# Changing a nanobody against a bacterial four-helix bundle protein

The nanobody covers a surface formed by two helical stretches of a bacterial four-helix bundle protein and the loop that follows the second. Leucines, alanines, glycines and a tyrosine offer places for nonpolar packing, while several arginines and lysines make the site positively charged.

Target sequence: MKNIAAEKSYAFAVKIVQLCRKTSDLHRESVLTRQLLRSGTSIGANVEEAIGGQSRRDFASKIGIAYKEARETHYWLRLLQDSGIIEEETARRYLEDCQELKRILAATLLTINGTRSR

Starting binder sequence: EVQLVESGGGLVKPGGSLRLSCAASGFTFGDYIIAWFRQAPGKEREFVSAIFEEDAPSYADSVKGRFTISRDNAKNSLYLQMNSLRAEDTAVYYCAAADDEGYPDFEMYWGQGTLVTVSS

Predicted starting complex, target first:
């Protein structure tokens, strides 16, 4: 069974690792890139924990954390773009991928909150 | 106070089309995730489609390619264009607004629903 959130969040995590390595090498900036690395890879980690959960509430809690991490990742990407640390065209691609993840996670939370099942 | 009013439901034959509207008042659409849900007789309410802050849509697999969500922020209105309708699309369709600041427990605001019946 294919889980699109798990698949896309893992692919995004790989891309984030690559971006953070390149950015640290080029700009000698490590503090902000460590924040981006942590939040960007945490999205998928929390999705994986959600899949392993025992209840709807536990699943929702972990997806909620993944959603929070996606919002934080979006913030770090914008900051790195606006500060000139990463180039605008590069940042745009990552921001688009991050927005896609946010939408997938939000739709998952909408489904949980909107069905009103126990 | 948040109010959502759906319209446009009706009877349509399989393969037909229908356009639903949702008029909102008491809030600005741009600050919320706006969505369509549906509930068939005897079933749980299910997600159909949502539109996010940047007009990016999301669709349930069962409707992808057949339904199109859109909104008009100037009119505080949400739309669902439903094409290639099937009997299994028969349901009461609900407009909803979600305040995502309280995740994972999105605060949900609901309309009263509009009935769509797809039948020969």
């Amino acid at each position: 069974m294919k889980n699109i959130a798990a698949e896309k969040s893992y692919a995004f995590a790989v891309k984030i690792v690559q971006l953070c390595r390149k950015t640290s090498d080029l700009h000698r900036e490590s503090v902000l890139t460590r924040q981006l690395l942590r939040s960007g890879t945490s999205i998928g980690a929390n999705v994986e924990e959600a899949i392993g959960g025992q209840s709807r509430r536990d699943f929702a809690s972990k997806i909620g954390i993944a959603y929070k991490e996606a919002r934080e990742t979006h913030y770090w990407l914008r900051l790195l773009q606006d500060s000139g640390i990463i180039e605008e065209e590069t940042a745009r691609r990552y921001l688009e991928d991050c927005q896609e993840l946010k939408r997938i996670l939000a739709a998952t939370l909408l489904t949980i909150n909107g069905t009103r099942s126990r | 106070e948040v109010q959502l009013v759906e319209s446009g439901g009706g009877l349509v034959k399989p393969g037909g089309s229908l356009r639903l509207s949702c008029a909102a008042s008491g809030f600005t659409f741009g600050d919320y995730i706006i969505a369509w849900f549906r509930q068939a007789p005897g079933k749980e309410r299910e997600f159909v489609s949502a539109i996010f802050e940047e007009d990016a849509p999301s669709y349930a697999d069962s409707v992808k390619g057949r339904f199109t969500i859109s909104r008009d922020n100037a009119k505080n209105s949400l739309y669902l264009q439903m094409n290639s309708l099937r009997a299994e699309d028969t349901a009461v369709y609900y407009c909803a607004a979600a305040d995502d600041e309280g995740y994972p427990d999105f605060e949900m605001y609901w309309g009263q629903g509009t009935l769509v019946t797809v039948s020969s």

Residues are numbered sequentially along each chain, not by an antibody scheme. All structures and binding outcomes here are computed, not measured.

At the start, the binder's CDR3 loop sets Phe106 against target Tyr67, Ala106, Leu109 and Leu110. Binder Tyr103, Pro104 and Met108 pack nearby, and Asp100 and Glu101 make polar contacts. In CDR2, Phe52 and Ala56 meet target Arg103, while framework residues cover target Leu110, Thr111 and Gly114. Each trial changes the best design so far, called the reference.

Trial 1. The predicted binding outcome for tyrosine in place of binder Phe52 and valine in place of Phe106 is a large loss against the reference. Phe52 rests on target Arg103 and Ala106, and Phe106 on the patch around Leu109, but the variant cannot be placed reliably. An added hydroxyl or a missing ring could be responsible.

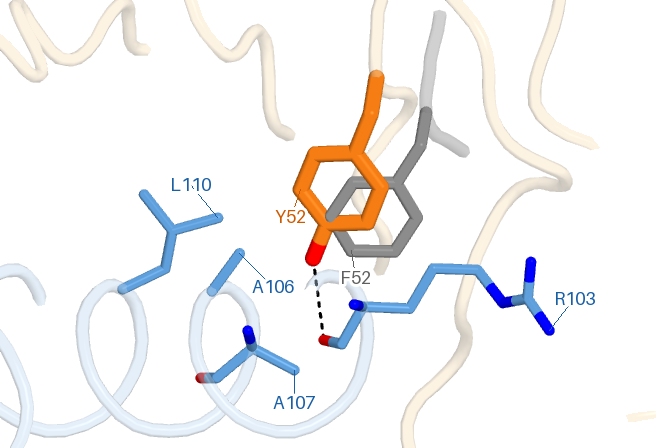
Tyrosine in place of binder Phe52, with the old side chain gray, the new one orange, and target Arg103, Ala106, Ala107 and Leu110 blue. These views use one predicted model apiece and draw its polar contacts as dashes; the text follows the consensus of the predictions, so the two can differ.

Trial 2. Valine in place of binder Tyr103 is predicted to make the binder more potent than the reference. Valine keeps the packing against target Gly64 and Lys68 and adds Tyr67, although binder Glu101 loses its salt bridge to target Arg71. A compact, branched side chain probably suits the shallow surface that glycine leaves on a helix. This variant becomes the reference.

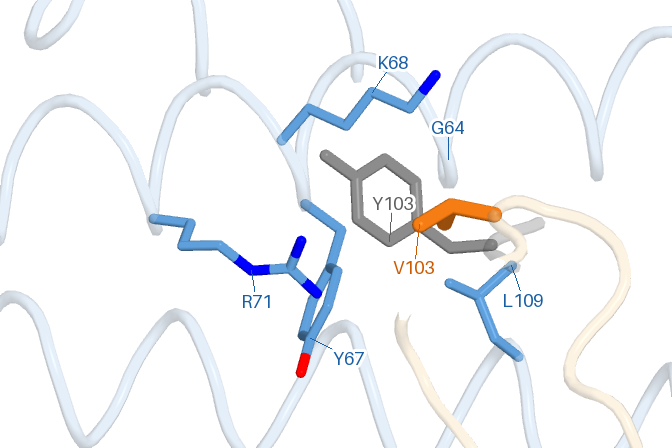
Valine in place of binder Tyr103, beside target Gly64, Tyr67 and Lys68.

Trial 3. Phenylalanine in place of binder Met108 appears detrimental to modelled binding. The ring retains methionine's contacts with target Leu110 and Asn113 and reaches Gly114, while binder Phe106 gains a backbone hydrogen bond to Asn113. These additions do not explain the loss, though flexible methionine may fit more easily than a rigid ring. Met108 stays.

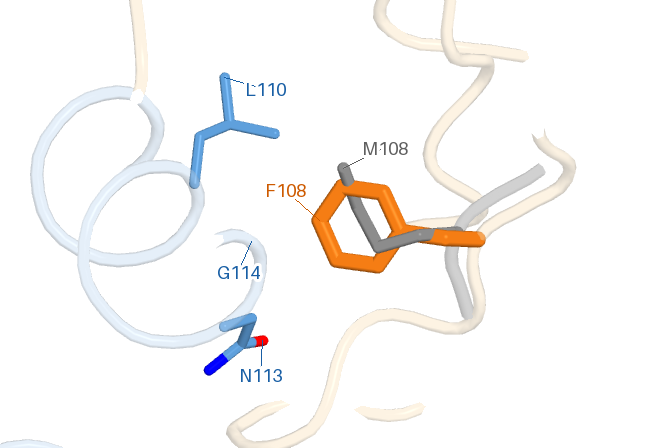
Phenylalanine in place of binder Met108, with target Leu110, Asn113 and Gly114.

Trial 4. The variant with valine in place of binder Ala98 is expected to bind about as well as the reference. Valine packs against target Leu110, which alanine only grazes, but binder Glu44 loses its packing on target Thr115. The extra nonpolar contact brings no evident net benefit, and Ala98 stays.

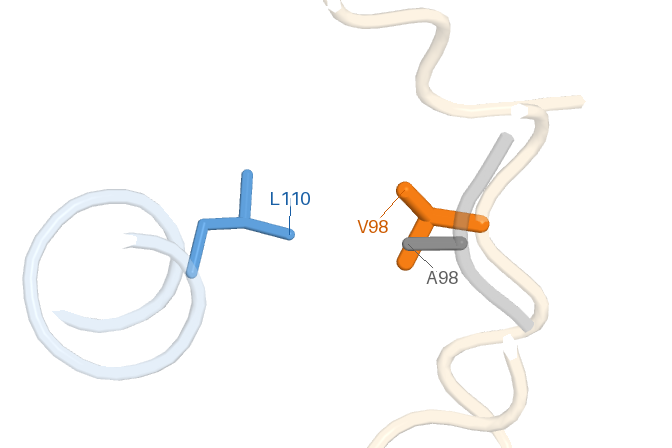
Valine in place of binder Ala98, next to target Leu110.

Trial 5. For isoleucine in place of binder Phe52, tyrosine in place of Val103 and valine in place of Phe106, the computed outcome is a large loss. No dependable arrangement of the complex emerges. The variant undoes the gain of trial 2 and removes both rings that lie on target Ala106, so there are several plausible causes. The reference is unchanged.

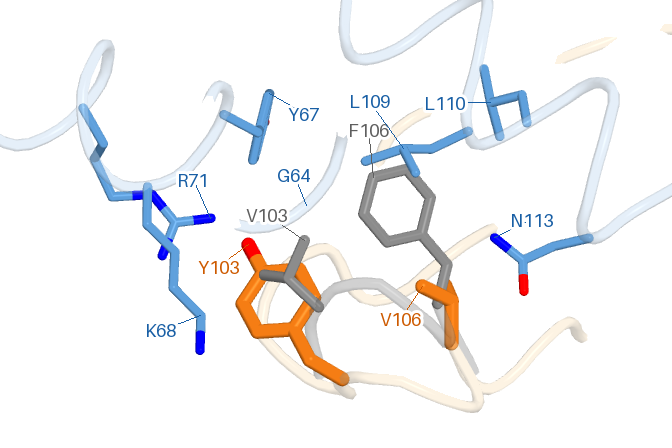
Tyrosine in place of binder Val103 and valine in place of Phe106, laid onto the earlier pose near target Tyr67, Lys68 and Leu110.

Trial 6. Glycines in place of binder Ala56 and Phe106 are predicted to leave the binder far less potent than the reference. Gly56 only brushes target Arg103, where alanine packs, and Gly106 gives up all the ring's packing. Binder Val103 and Pro104 also lose contacts. New salt bridges, including binder Asp100 to target Lys102, apparently cannot compensate, and neither change is kept.

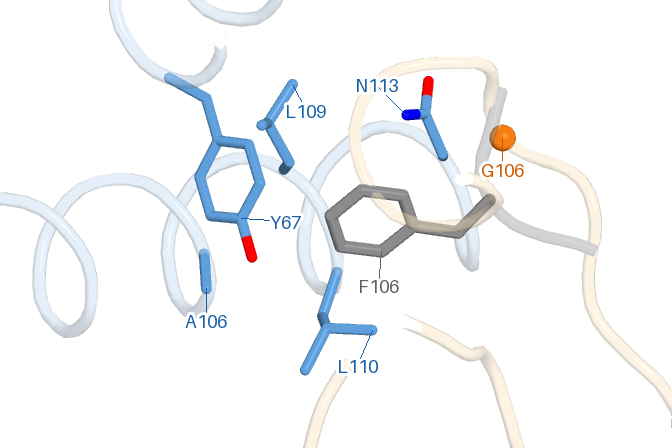
Glycine in place of binder Phe106, with target Tyr67, Ala106, Leu109 and Leu110.

Trial 7. Leucine in place of binder Ser58, leucine in place of Pro104 and glutamate in place of Met108 together appear severely detrimental to predicted binding. In the reference, Ser58 hardly meets the target, Pro104 lies on target Ala60 and Ser61, and Met108 on Leu110 and Asn113. The variant has no trustworthy placement and is dropped. Losing proline's rigidity or putting a charge beside a leucine could each be costly.

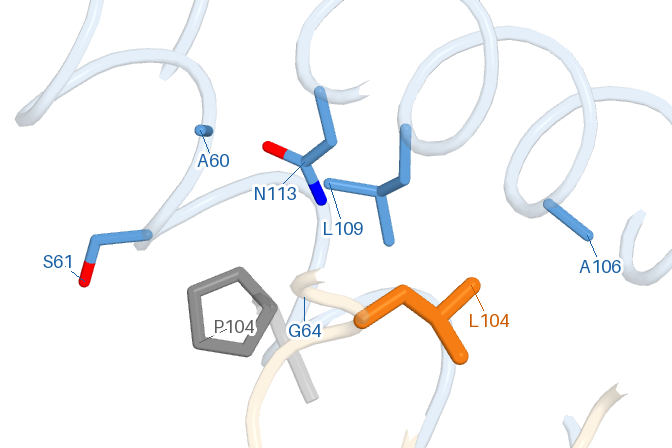
Leucine in place of binder Pro104, near target Ala60, Ser61 and Asn113.

Trial 8. The variant with tryptophan in place of binder Phe106 is expected to bind more weakly than the reference. Tryptophan covers the same target residues and adds a backbone hydrogen bond to Asn113, while binder Glu101 regains its salt bridge. However, binder Val103 loses its packing on target Tyr67, suggesting that the larger ring disturbs the neighbouring fit. Phe106 stays.

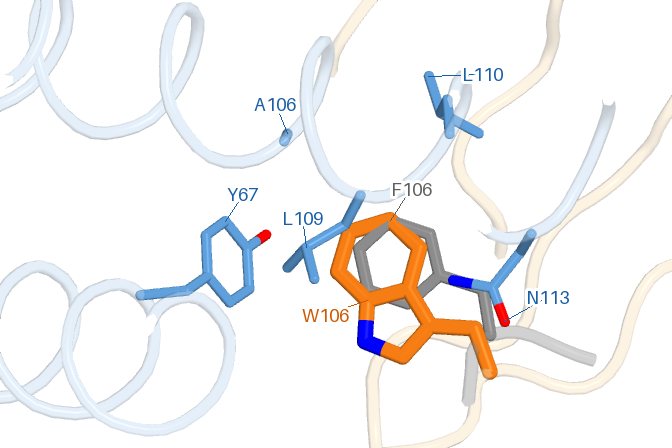
Tryptophan in place of binder Phe106, among target Tyr67, Leu109, Leu110 and Asn113.

Trial 9. The computed outcome for glutamine in place of binder Val103 is a large loss against the reference. Valine lies on target Gly64, Tyr67 and Lys68, whereas glutamine finds no lasting partner. Binder Pro104 also loses its packing on target Ala60 and its backbone hydrogen bond to Asn113. A flexible polar side chain seems unable to seat this part of the loop, and valine remains.

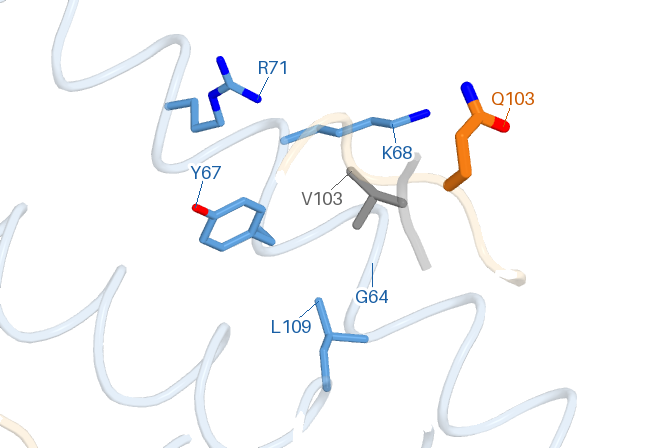
Glutamine in place of binder Val103, beside target Gly64, Tyr67 and Lys68.

Trial 10. Arginine in place of binder Glu53, aspartate in place of Glu101 and isoleucine in place of Phe106 are predicted to make the binder much less potent. Glu53 skims target Gln99, but Arg53 brings a positive charge close to target Arg71, which either acid at 101 only grazes. Ile106 retains just target Leu109 from the ring's partners. Repulsion and reduced packing may both contribute, and the reference stands.

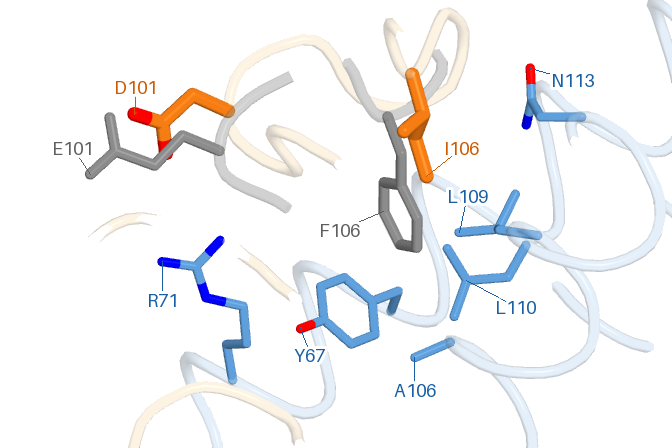
Isoleucine in place of binder Phe106 and aspartate in place of Glu101, with target Tyr67, Arg71 and Leu109.

Trial 11. Tyrosines in place of binder Ala56 and Pro104, with threonine in place of Met108, appear strongly detrimental to modelled binding. Position 56 still packs on target Arg103, but the binder shifts. Tyr104 leaves target Ala60 and Ser61 for Gly64, Tyr67 and Lys68, and Thr108 trades methionine's packing for a hydrogen bond to Asn113. The ring at 104 may compete for the surface that binder Val103 occupies. None is kept.

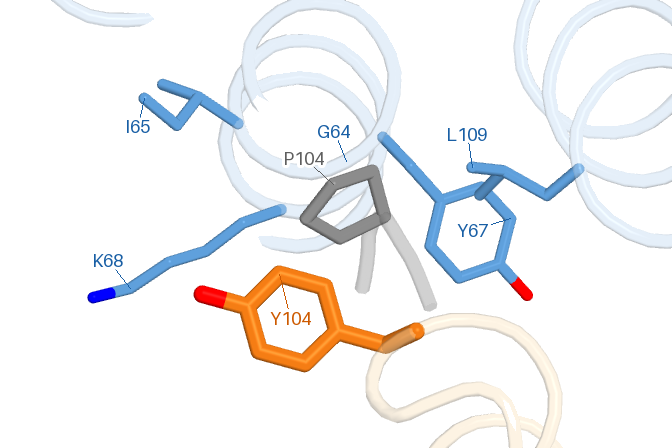
Tyrosine in place of binder Pro104, with the old binder laid onto the new pose near target Gly64, Tyr67 and Lys68.

Trial 12. The variant with aspartate in place of binder Phe52 and isoleucine in place of Asp100 is expected to show weaker binding than the reference. Asp52 loses the ring's packing and scarcely reaches target Arg103, despite their opposite charges. Ile100 packs on target Tyr67, Ala106 and Leu109 but forfeits aspartate's hydrogen bond to Tyr67 and salt bridge to Arg71. The new packing seems insufficient, and the reference stays.

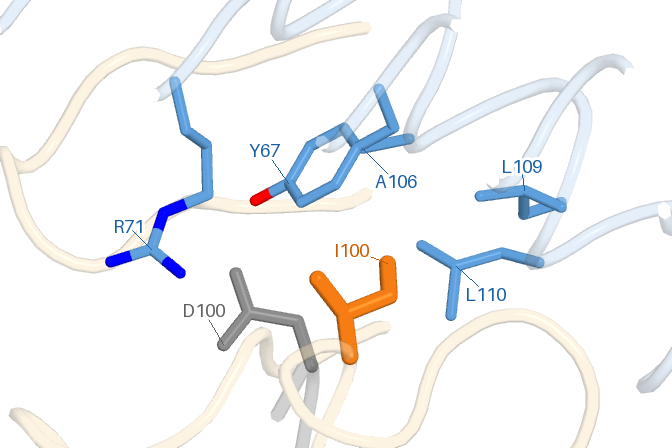
Isoleucine in place of binder Asp100, with target Tyr67, Arg71, Ala106 and Leu109.

Trial 13. For histidine in place of binder Asp100 and threonine in place of Val103, the predicted outcome is a large loss. The complex is too uncertain for its contacts to be read. Histidine lacks the negative charge that pairs with target Arg71, and threonine puts a hydroxyl into the packing around target Gly64. Either could matter, and both are discarded.

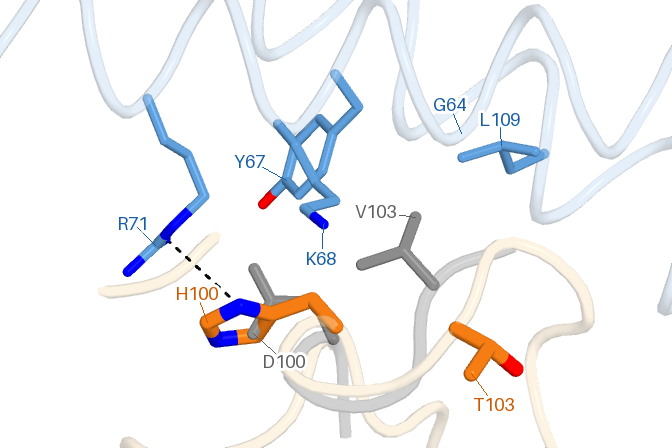
Histidine in place of binder Asp100 and threonine in place of Val103, near target Gly64, Tyr67 and Arg71.

Trial 14. Serine in place of binder Pro104 and lysine in place of Phe106 are computed to render the binder less potent than the reference. Proline's packing and backbone hydrogen bond give way to glancing contacts. Lysine leaves the nonpolar patch for target Asn113 and Arg116, where it meets a like charge. Both changes plausibly loosen the loop, and neither is carried forward.

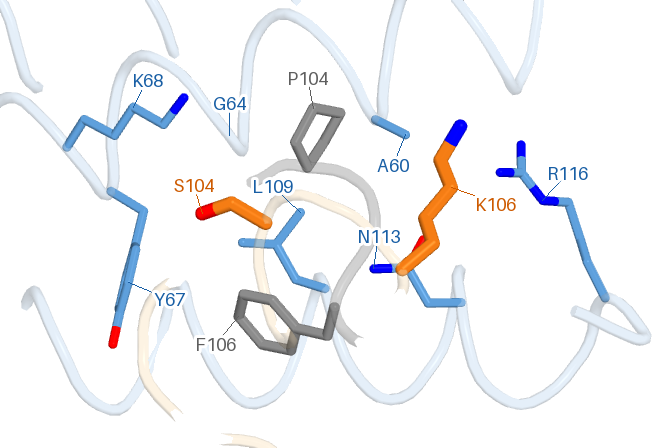
Lysine in place of binder Phe106 and serine in place of Pro104, with target Ala60, Asn113 and Arg116.

Trial 15. Methionine in place of binder Ile34, phenylalanine in place of Val103 and serine in place of Pro104 appear detrimental to predicted binding. Position 34 has no persistent target contact in either form. Phe103 only skims target Tyr67 and Lys68, and Ser104 skims Gly64 and Lys68. Losing the close packing of the valine and proline pair is the likely cost, and the reference holds.

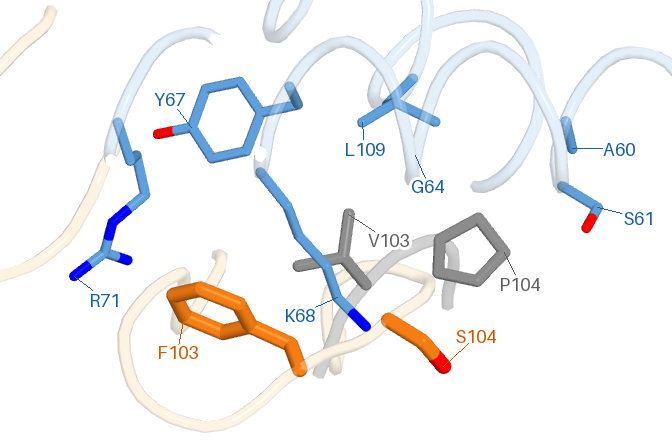
Phenylalanine in place of binder Val103 and serine in place of Pro104, beside target Gly64, Tyr67 and Lys68.

Trial 16. The variant with lysine in place of binder Ile33, glutamate in place of Asp100 and asparagine in place of Asp105 is expected to bind more weakly. Positions 33 and 105 remain marginal contacts. Glu100 preserves the hydrogen bond to target Tyr67 and the salt bridge to Arg71, but not aspartate's packing or backbone hydrogen bond. Binder Phe106 also slips off target Ala106. The acid's length may matter, though it is not tested alone. The reference remains.

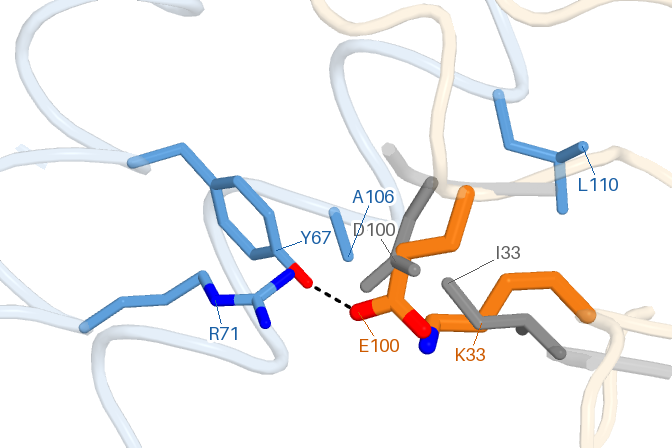
Glutamate in place of binder Asp100 and lysine in place of Ile33, with target Tyr67, Arg71 and Leu110.

Trial 17. The predicted outcome for glycine in place of binder Asp55 and arginines in place of Glu101 and Gly102 is a gain over the reference. Of the old residues only Glu101 even grazes the target, at Arg71, and none of the new ones holds a contact. Elsewhere, binder Glu54 gains packing on target Gln99, and binder Asp100 a salt bridge to target Lys102. The effect may be indirect, through loop shape, and cannot be assigned to one change. All three enter the reference.

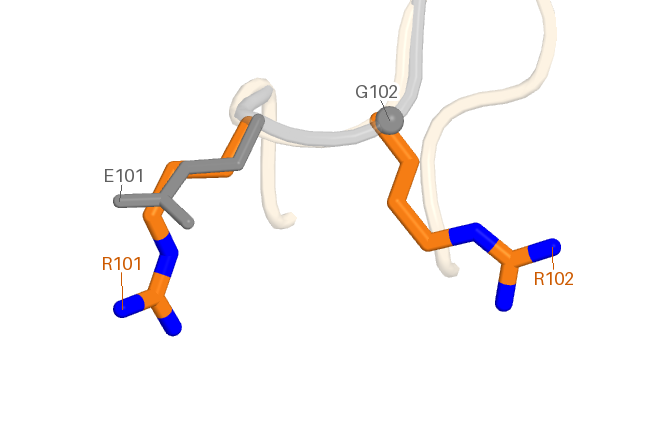
Arginines in place of binder Glu101 and Gly102, with no target residue near enough to draw.

Trial 18. Glycine in place of binder Ala56 is predicted to leave the binder about as potent as the reference. Packing on target Arg103 dwindles to a light touch, and binder Asp100 loses its salt bridge to target Lys102. Neither contact therefore seems essential. The change is not adopted.

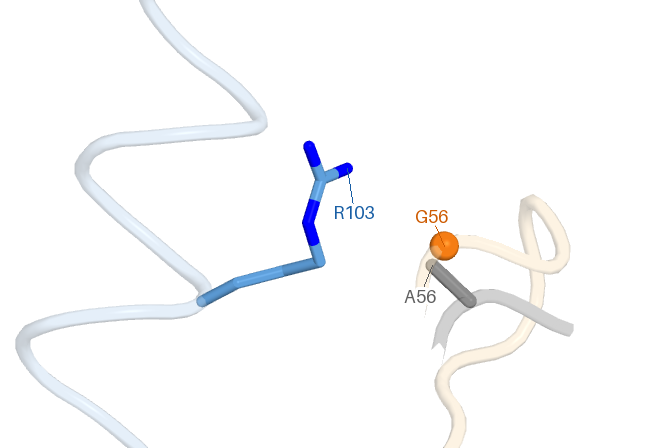
Glycine in place of binder Ala56, beside target Arg103.

Trial 19. Glycine in place of binder Ala56 with threonine in place of Pro57 appears beneficial to modelled binding. Gly56 again gives up alanine's packing, while Thr57 lightly touches target Arg103, where proline has no steady contact. Since glycine alone is neutral, the gain points to the change at 57, at least alongside Gly56. So faint a contact explains little, but removing proline may let CDR2 settle differently. Both changes are kept.

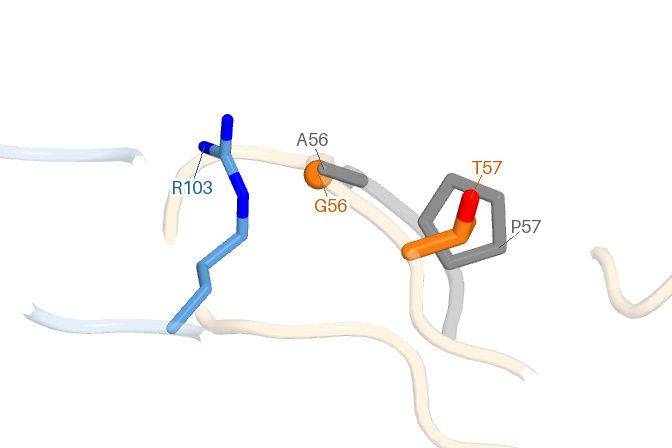
Glycine in place of binder Ala56 and threonine in place of Pro57, beside target Arg103.

The design from trial 19 is the best overall, with predicted binding far better than at the start and a confidently modelled interface. It carries Gly55, Gly56, Thr57, Arg101, Arg102 and Val103.

Final binder sequence: EVQLVESGGGLVKPGGSLRLSCAASGFTFGDYIIAWFRQAPGKEREFVSAIFEEGGTSYADSVKGRFTISRDNAKNSLYLQMNSLRAEDTAVYYCAAADDRRVPDFEMYWGQGTLVTVSS

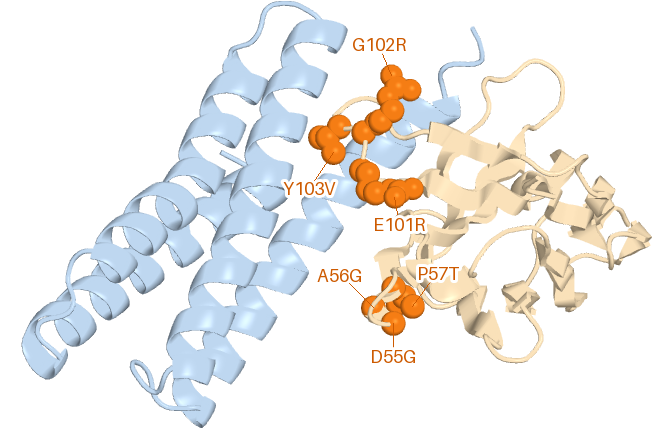
The whole final complex, with the target pale blue, the binder pale orange and side chains that differ from the start as orange spheres.

Against this target, the predictions favor a closely fitted, largely nonpolar CDR3 contact. Binder position 106 does best with phenylalanine over target Tyr67, Ala106, Leu109 and Leu110, and even tryptophan falls short. Binder position 103 prefers compact valine to tyrosine or glutamine over target Gly64, and position 108 prefers methionine to phenylalanine beside target Leu110. Binder Pro104 on target Ala60 and Ser61, and binder Phe52 on target Arg103 and Ala106, also seem worth keeping, although they are changed only in combinations.

Around this core, binder acids meet target arginines: Asp100 pairs with Arg71, Glu54 with Arg103, and Asp105 with Arg116. The predictions leave room for improvement at binder positions 55 to 57, 101 and 102, which hardly touch the target in the final design. They disfavor variants that strip the aromatic rings from the interface, add bulk to the fitted loop, put polar groups on its packing positions, or bring positive charge close to target Arg71 or Arg116.